# A nanobody against a phosphopantetheine attachment site

The starting design is a nanobody (VHH) seated against a largely helical surface of its target, a phosphopantetheine attachment site from Thermomonosporaceae, possibly one domain of a larger protein. All structures and binding outcomes here are computed rather than measured.

Target sequence: MTRSETISHDELQSWLLDRIAFYLDRPAENIDPAVELARYGVDSVYAISIISDIEDHLQVEVDVAEARRRETVTDLTDYLLDLVA

Starting binder: EVQLVESGGGLVQPGGSLRLSCAASGFTSSIRHMSWVRQAPGKGLEWVATISLRRGDTDYVDSVKGRFTISRDNAKKSLYLQMNSLRAEDTAVYYCAKIHSGRPGEISRGQGTLVTVSS

Here is the predicted structure of the unmutated complex.
């Protein structure tokens, strides 16, 4: 078993959807990973909380500016996978 | 537990400058970034700026980019916000904050410091 186990795109994306759904107080299935997150109305403080969740989960420091530039859950997942690779 | 004390607020004319300070105690190496947030009268909290404590990477809400600078002094366990070219819409109580993971909108902050931008 690897130290961190290689996380797949599907696993990370599902986790992100669950966390974002938690902050938005709605079911994860109501969040389309291809739709711009701005359309769901993510609060600016909540956005920083989500980044902190990501850092704790992946045990890496995330550049807040780079993470905030990703418009969709899919784009954010791609960025994070490249970051931990 | 992190304890935070903000200072440096005051009354200033539009176009003026202020430097806010935050004294932190209970600081641990596990905290990865610190933020300034603000609350205008009758409004909710708005994130203003974040700095990563290890690398010094920064980001800002668009309305303050080019005017505000977040910085830290690890030896003094202090966080700063240099505010230039102040505008009336910058009027708010400013808080030094750790924005927590795991709970929506949970932050650790002090009592805040009032910034009033008015003629």

Numbering is sequential along each chain, with no antibody scheme. The binder's framework W47 and CDR3 I99 rest against the target's nonpolar V45 and I48, while the rest of CDR3 reaches toward target F22, Y23 and D53. CDR1 faces the target's acidic E55 and D56, and CDR2 follows the target from E61 to R68.

Each candidate is compared with the baseline, the best design so far. Substitutions are always in the binder.

## The CDR2 and CDR3 contacts

Problem: Is S52D predicted to hold the target more firmly than the starting design does?

Solution: No, far less firmly. Binder S52 hydrogen-bonds to target E61, whereas the aspartate variant cannot be placed reliably on the target. Repulsion between neighboring carboxylates is a plausible cause.

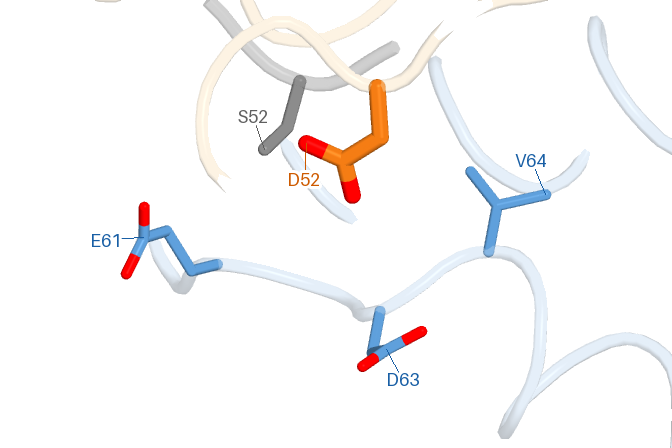
S52D is shown with the old side chain in gray, the new one in orange, and target E61, D63 and V64 in blue. In every panel, a dashed line is a polar contact in that particular model; the text counts only contacts that most of the models share.

Problem: Does H100F compromise predicted binding?

Solution: Yes, it does. Binder H100 makes a backbone hydrogen bond with target S49, while phenylalanine only grazes target Y23 and S49. The nonpolar ring may shift the loop without finding useful packing in return.

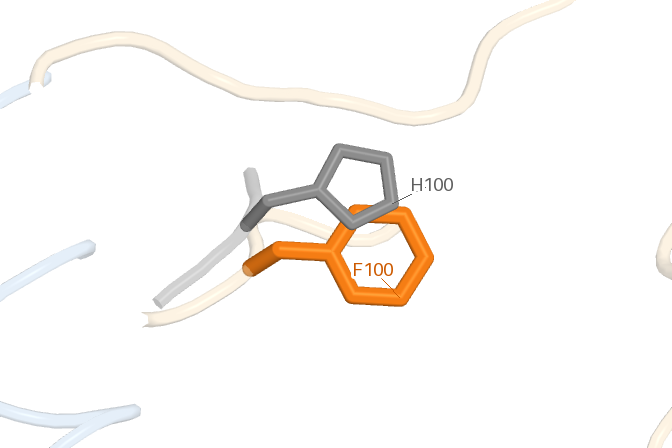
H100F is shown with no target residue near enough to draw.

Problem: What happens to binding in the I99V variant?

Solution: It is predicted to go down. Valine keeps target I48 and S49 and gains a backbone hydrogen bond to target S52, but no longer reaches V45. Binder H100 also loses its bond to target S49, and binder D59 its contact with target V64. Isoleucine's extra carbon appears to help fill this nonpolar patch.

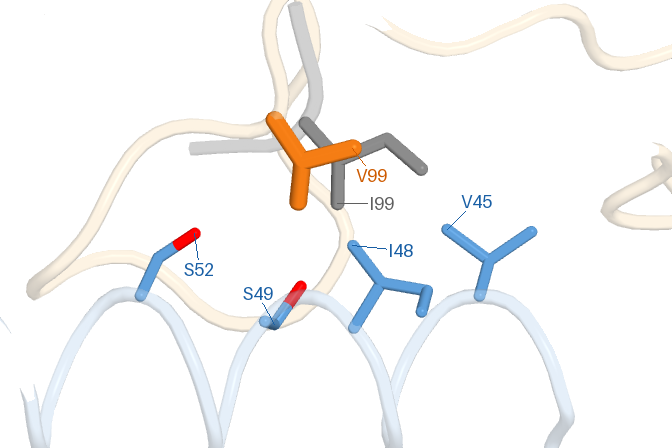
I99V is shown beside target V45, I48, S49 and S52.

## The acidic rim and the aromatic patch

Problem: Does H33R + D57N + P104R enhance modelled binding?

Solution: Yes, and it becomes the baseline. Binder R33 turns a hydrogen bond with target E55 into a salt bridge and bonds to the backbone of target V62. D57N removes a negative charge beside target D63. Binder R104 keeps proline's contacts with target F22, Y23 and Y46 and adds a salt bridge to D25.

Elsewhere, binder T50 meets target V64, and binder R32 stops resting against target E55. All three substitutions suit an acidic surface, but none can be credited alone.

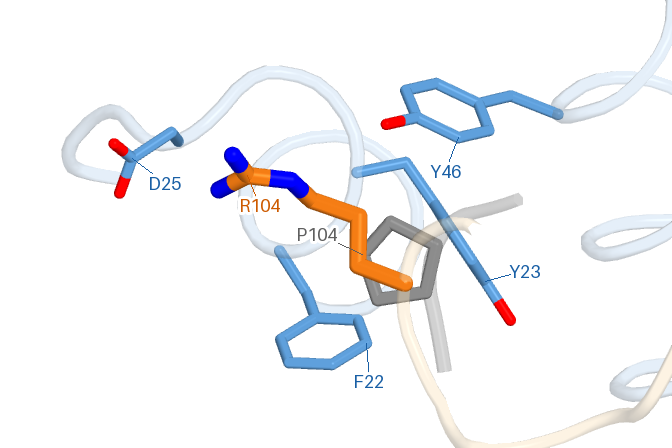
P104R is shown with target F22, Y23, D25 and Y46.

Problem: If we introduce H100F + R103L + R104E, should we expect the binder to improve?

Solution: No, expect a decline. Binder E104 loses the salt bridge to target D25 and most of the aromatic packing, perhaps because the two acids repel. Binder F100 has no lasting contact, L103 stays marginal, and I99 loses target V45. New hydrogen bonds to target V64 and R19 evidently do not compensate. H100F is unfavorable alone, so the cost may be shared.

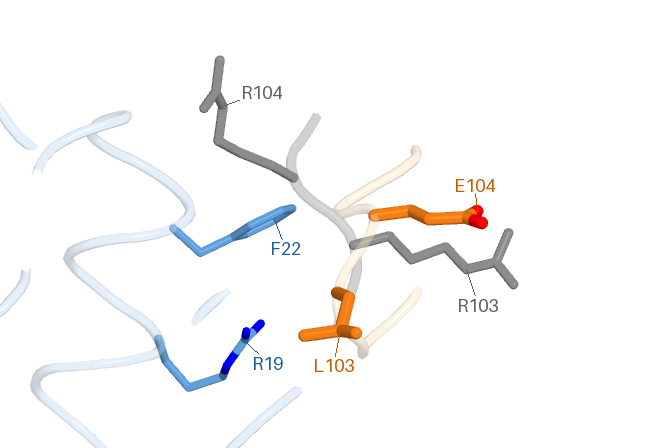
R103L + R104E is shown near target R19 and F22, with the old binder overlaid on the new pose.

Problem: Does R32H + R33M + R103I leave the target bound more firmly in the prediction?

Solution: No, about as firmly, and the baseline stays. CDR1 gives up its salt bridges to target E55 and D56, but binder M33 settles against target I51 and S52, and binder N57 against target D63. Binder position 103 remains peripheral. The new packing may offset the lost charge pairs.

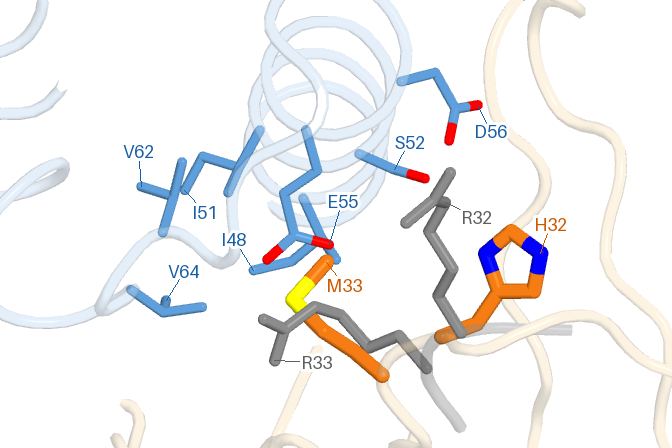
R32H + R33M is shown with target residues including I51, S52, E55 and D56.

Problem: Is R32Y + N57H + G102E expected to compromise binding?

Solution: Yes, severely. Binder Y32 trades bonds to target D56 and Q59 for packing against E55 and E61, and binder H57 lies against target D63. G102E removes backbone hydrogen bonds to target Y23 and D53. Glycine may allow a close approach that a larger, acidic residue cannot, though this candidate does not isolate that effect.

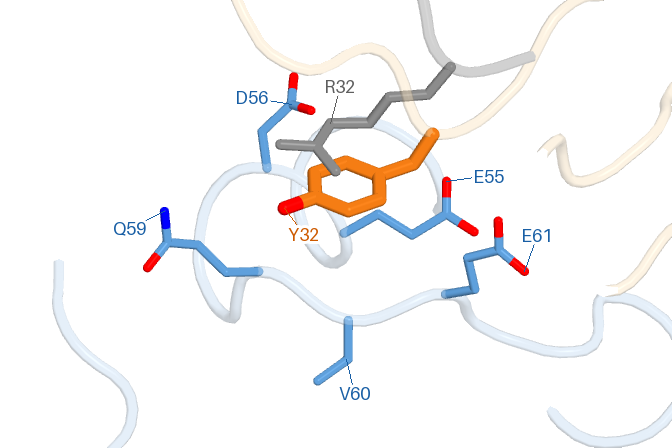
R32Y is shown with target E55, D56, Q59, V60 and E61.

Problem: What happens to binding with S101G?

Solution: It is predicted to go up, and S101G joins the baseline. Serine sits against target S52 and D53 and hydrogen-bonds to D56, whereas glycine only skims that surface. Binder N57 gains packing with target D63. The local contacts do not explain the gain; glycine's backbone freedom may let CDR3 settle more comfortably.

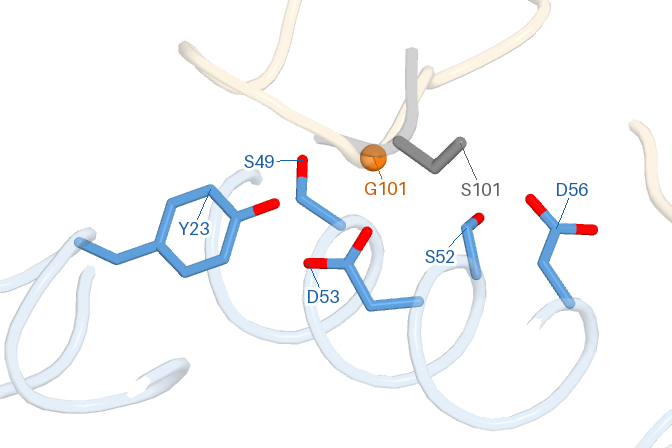
S101G is shown with target Y23, S49, S52, D53 and D56.

## Around target V64

Problem: Does D59Y enhance computed binding?

Solution: No, it reduces it. Binder D59 lies against target V64 and A65 and forms a salt bridge with R68. Tyrosine contacts target D63 and V64 but cannot supply that charge pair, and binder T50 loses target V64. Aromatic bulk seems a poor exchange for the short acid.

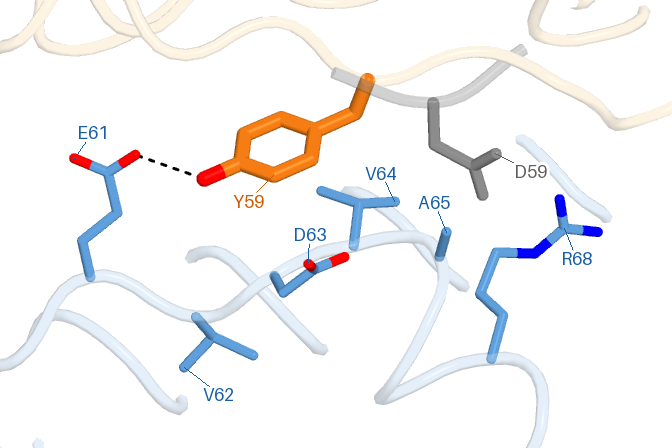
D59Y is shown with target residues including D63, V64, A65 and R68.

Problem: If we introduce R33H, should we expect an improvement?

Solution: Yes, improvement is expected, and this becomes the baseline. The restored histidine hydrogen-bonds to target S52 and E55, replacing arginine's salt bridge to E55 and bond to the V62 backbone. A compact polar ring apparently fits better here than a long cation. This suggests that the earlier combined gain owes more to D57N, P104R or both.

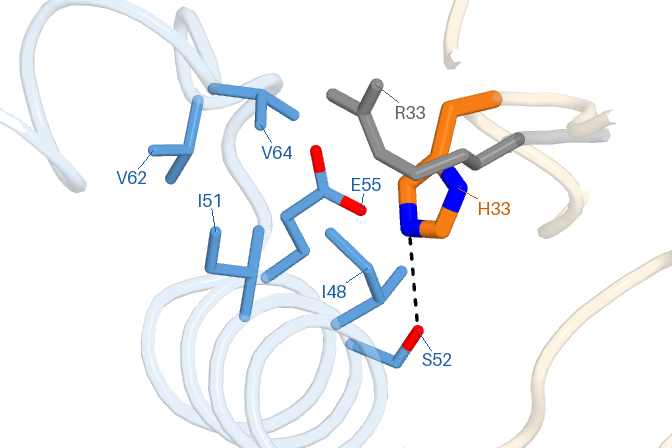
R33H is shown with target residues including S52, E55 and V62.

Problem: Is H33Y predicted to hold the target more firmly than the baseline does?

Solution: No, far less firmly. Tyrosine keeps a hydrogen bond to target E55 and reaches V62 and V64, but loses target S52. Binder R32 and R54 gain salt bridges while losing hydrogen bonds to target Q59 and E61, respectively, and binder S52 loses its packing against E61. The larger ring may push the neighboring loops out of position.

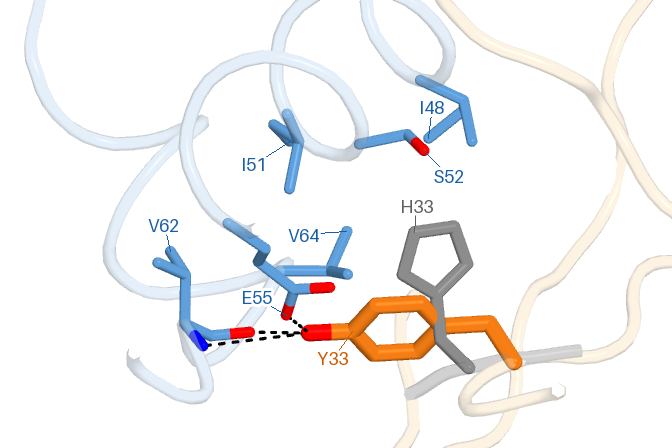
H33Y is shown with target residues including S52, E55, V62 and V64.

## The edges of CDR1 and CDR2

Problem: Does S30N compromise modelled binding?

Solution: No, it remains essentially intact. Neither side chain makes lasting contact with the target, which probably explains the tolerance. Binder K65 no longer sits close to the like-charged target R68, but no clear benefit follows and the baseline stays.

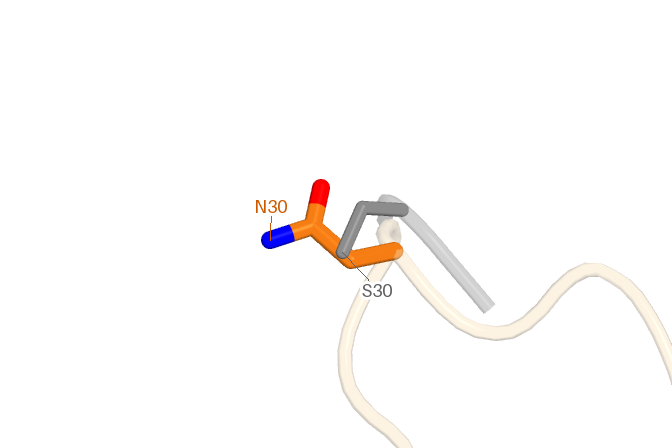
S30N is shown with no target residue in drawing range.

Problem: What happens to binding in the L53I variant?

Solution: It is predicted to stay put, so the baseline is kept. Leucine and isoleucine both merely brush target E61, leaving their different branching little to affect. Binder K65 again moves away from target R68 without evident gain.

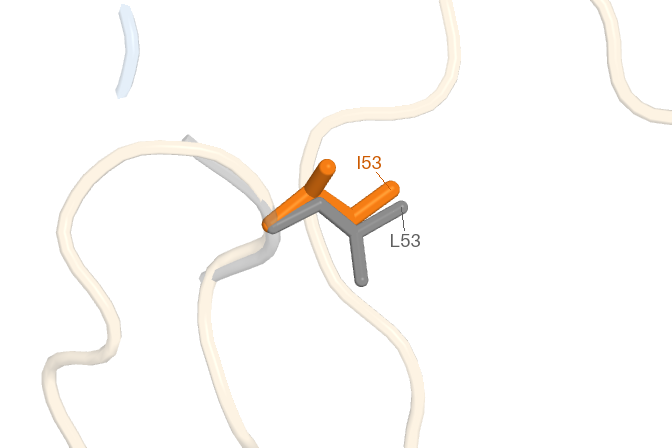
L53I is shown with no target residue close enough to include.

## Across the three loops

Problem: Does R32H + H33P + G102S enhance predicted binding?

Solution: No, it reduces it sharply, and no dependable bound arrangement emerges. In the baseline, these positions bond to target Y23, S52, D53, E55, D56 and Q59. Proline cannot reproduce histidine's hydrogen bonds, and serine restricts the backbone more than glycine. Either could matter, but the causes cannot be separated.

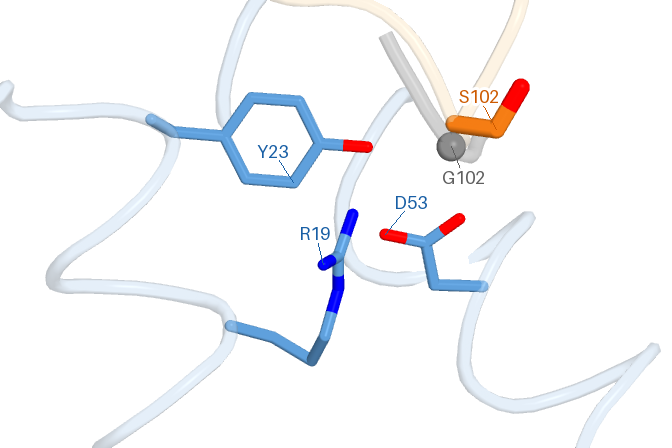
G102S is shown with target R19, Y23 and D53.

Problem: Should we expect S30Y + K98Y + R104W to improve the binder?

Solution: No, expect no meaningful change; the baseline stays. The new tyrosines only graze target D56 and S52. Binder W104 loses arginine's aromatic contacts and salt bridge to target D25, and binder H33 loses its bond to target E55. The contacts do not explain this tolerance, which cautions against calling R104 essential.

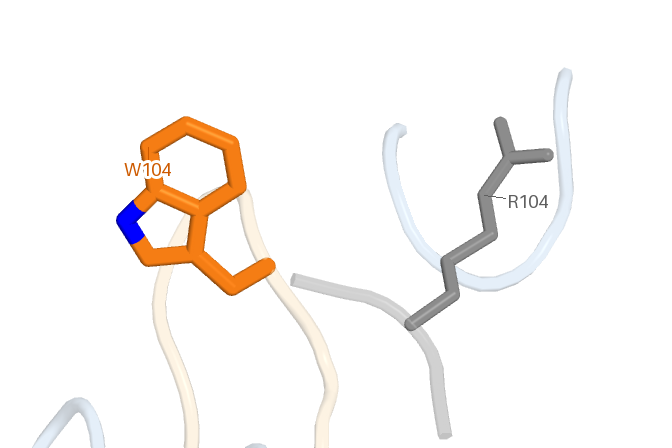
R104W is shown with the old binder overlaid on the new pose and no target residue near enough to draw.

Problem: Does R32K + D59L + R104A leave the target bound more firmly in the prediction?

Solution: No, far less firmly, and the binder's placement becomes uncertain. The original side chains form salt bridges with target D56, R68 and D25, respectively. Lysine keeps its charge with a shorter reach, while leucine and alanine have none. Disturbing these widely spaced pairs together may be more than the interface can absorb.

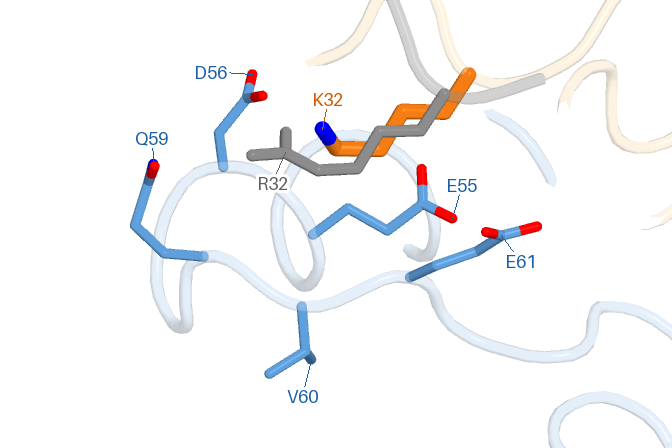
R32K is shown with target E55, D56, Q59, V60 and E61.

Problem: Does D59P compromise computed binding?

Solution: Yes, severely. Proline stays against target V64 and A65 but loses the salt bridge to R68. Binder R32 and H33 also lose hydrogen bonds to target Q59 and S52, and binder S52 loses packing with target E61. Backbone distortion may add to the cost of the missing charge.

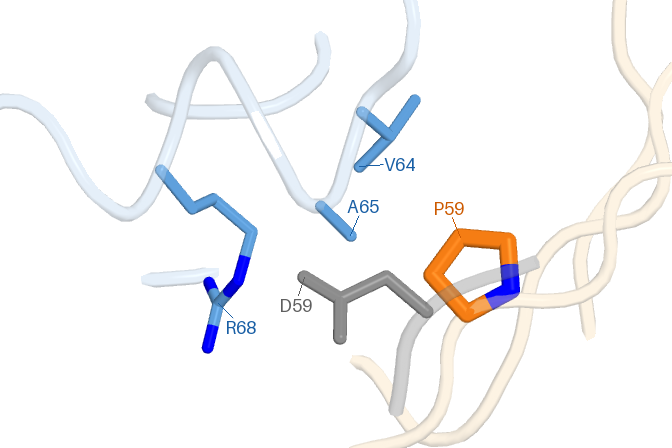
D59P is shown with target V64, A65 and R68.

## The whole interface

The best design carries D57N + S101G + P104R and is predicted to bind far better than the start, with a confidently modelled interface.

Final binder: EVQLVESGGGLVQPGGSLRLSCAASGFTSSIRHMSWVRQAPGKGLEWVATISLRRGNTDYVDSVKGRFTISRDNAKKSLYLQMNSLRAEDTAVYYCAKIHGGRRGEISRGQGTLVTVSS

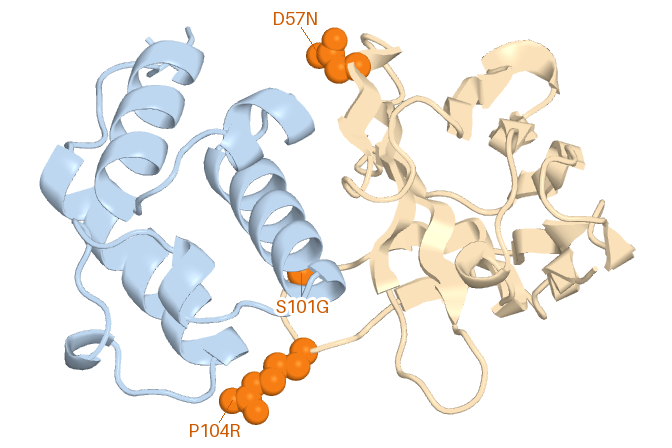
The final complex is shown with the target in pale blue, the binder in pale orange, and side chains that differ from the start as orange spheres.

The predictions favor a nonpolar center surrounded by well-fitted polar contacts. Binder W47 and I99 cover target V45 and I48. Isoleucine does better than valine at 99, while W47 is untested.

In CDR2, they favor neutral polar residues at 52 and 57, facing target E61 and D63, although D57N is never tested alone. Binder position 59 prefers aspartate, opposite target R68, to tyrosine or proline. In CDR1, histidine at 33 does better than arginine or tyrosine. Binder R32 pairs with target D56 but is replaceable in one combination.

In CDR3, they favor histidine over phenylalanine at 100 and glycine over serine at 101. Keeping G102 for its backbone bonds and R104 for target D25 and the nearby aromatics is reasonable, though that evidence comes from combined substitutions, one of which tolerates W104. Binder positions 30 and 53 appear to matter little.

The predictions argue against placing acids beside the target's acids, shortening I99, putting tyrosine at 33, or giving up the charge at 59. Against this target, a side chain's fit appears to count for more than simply adding contacts.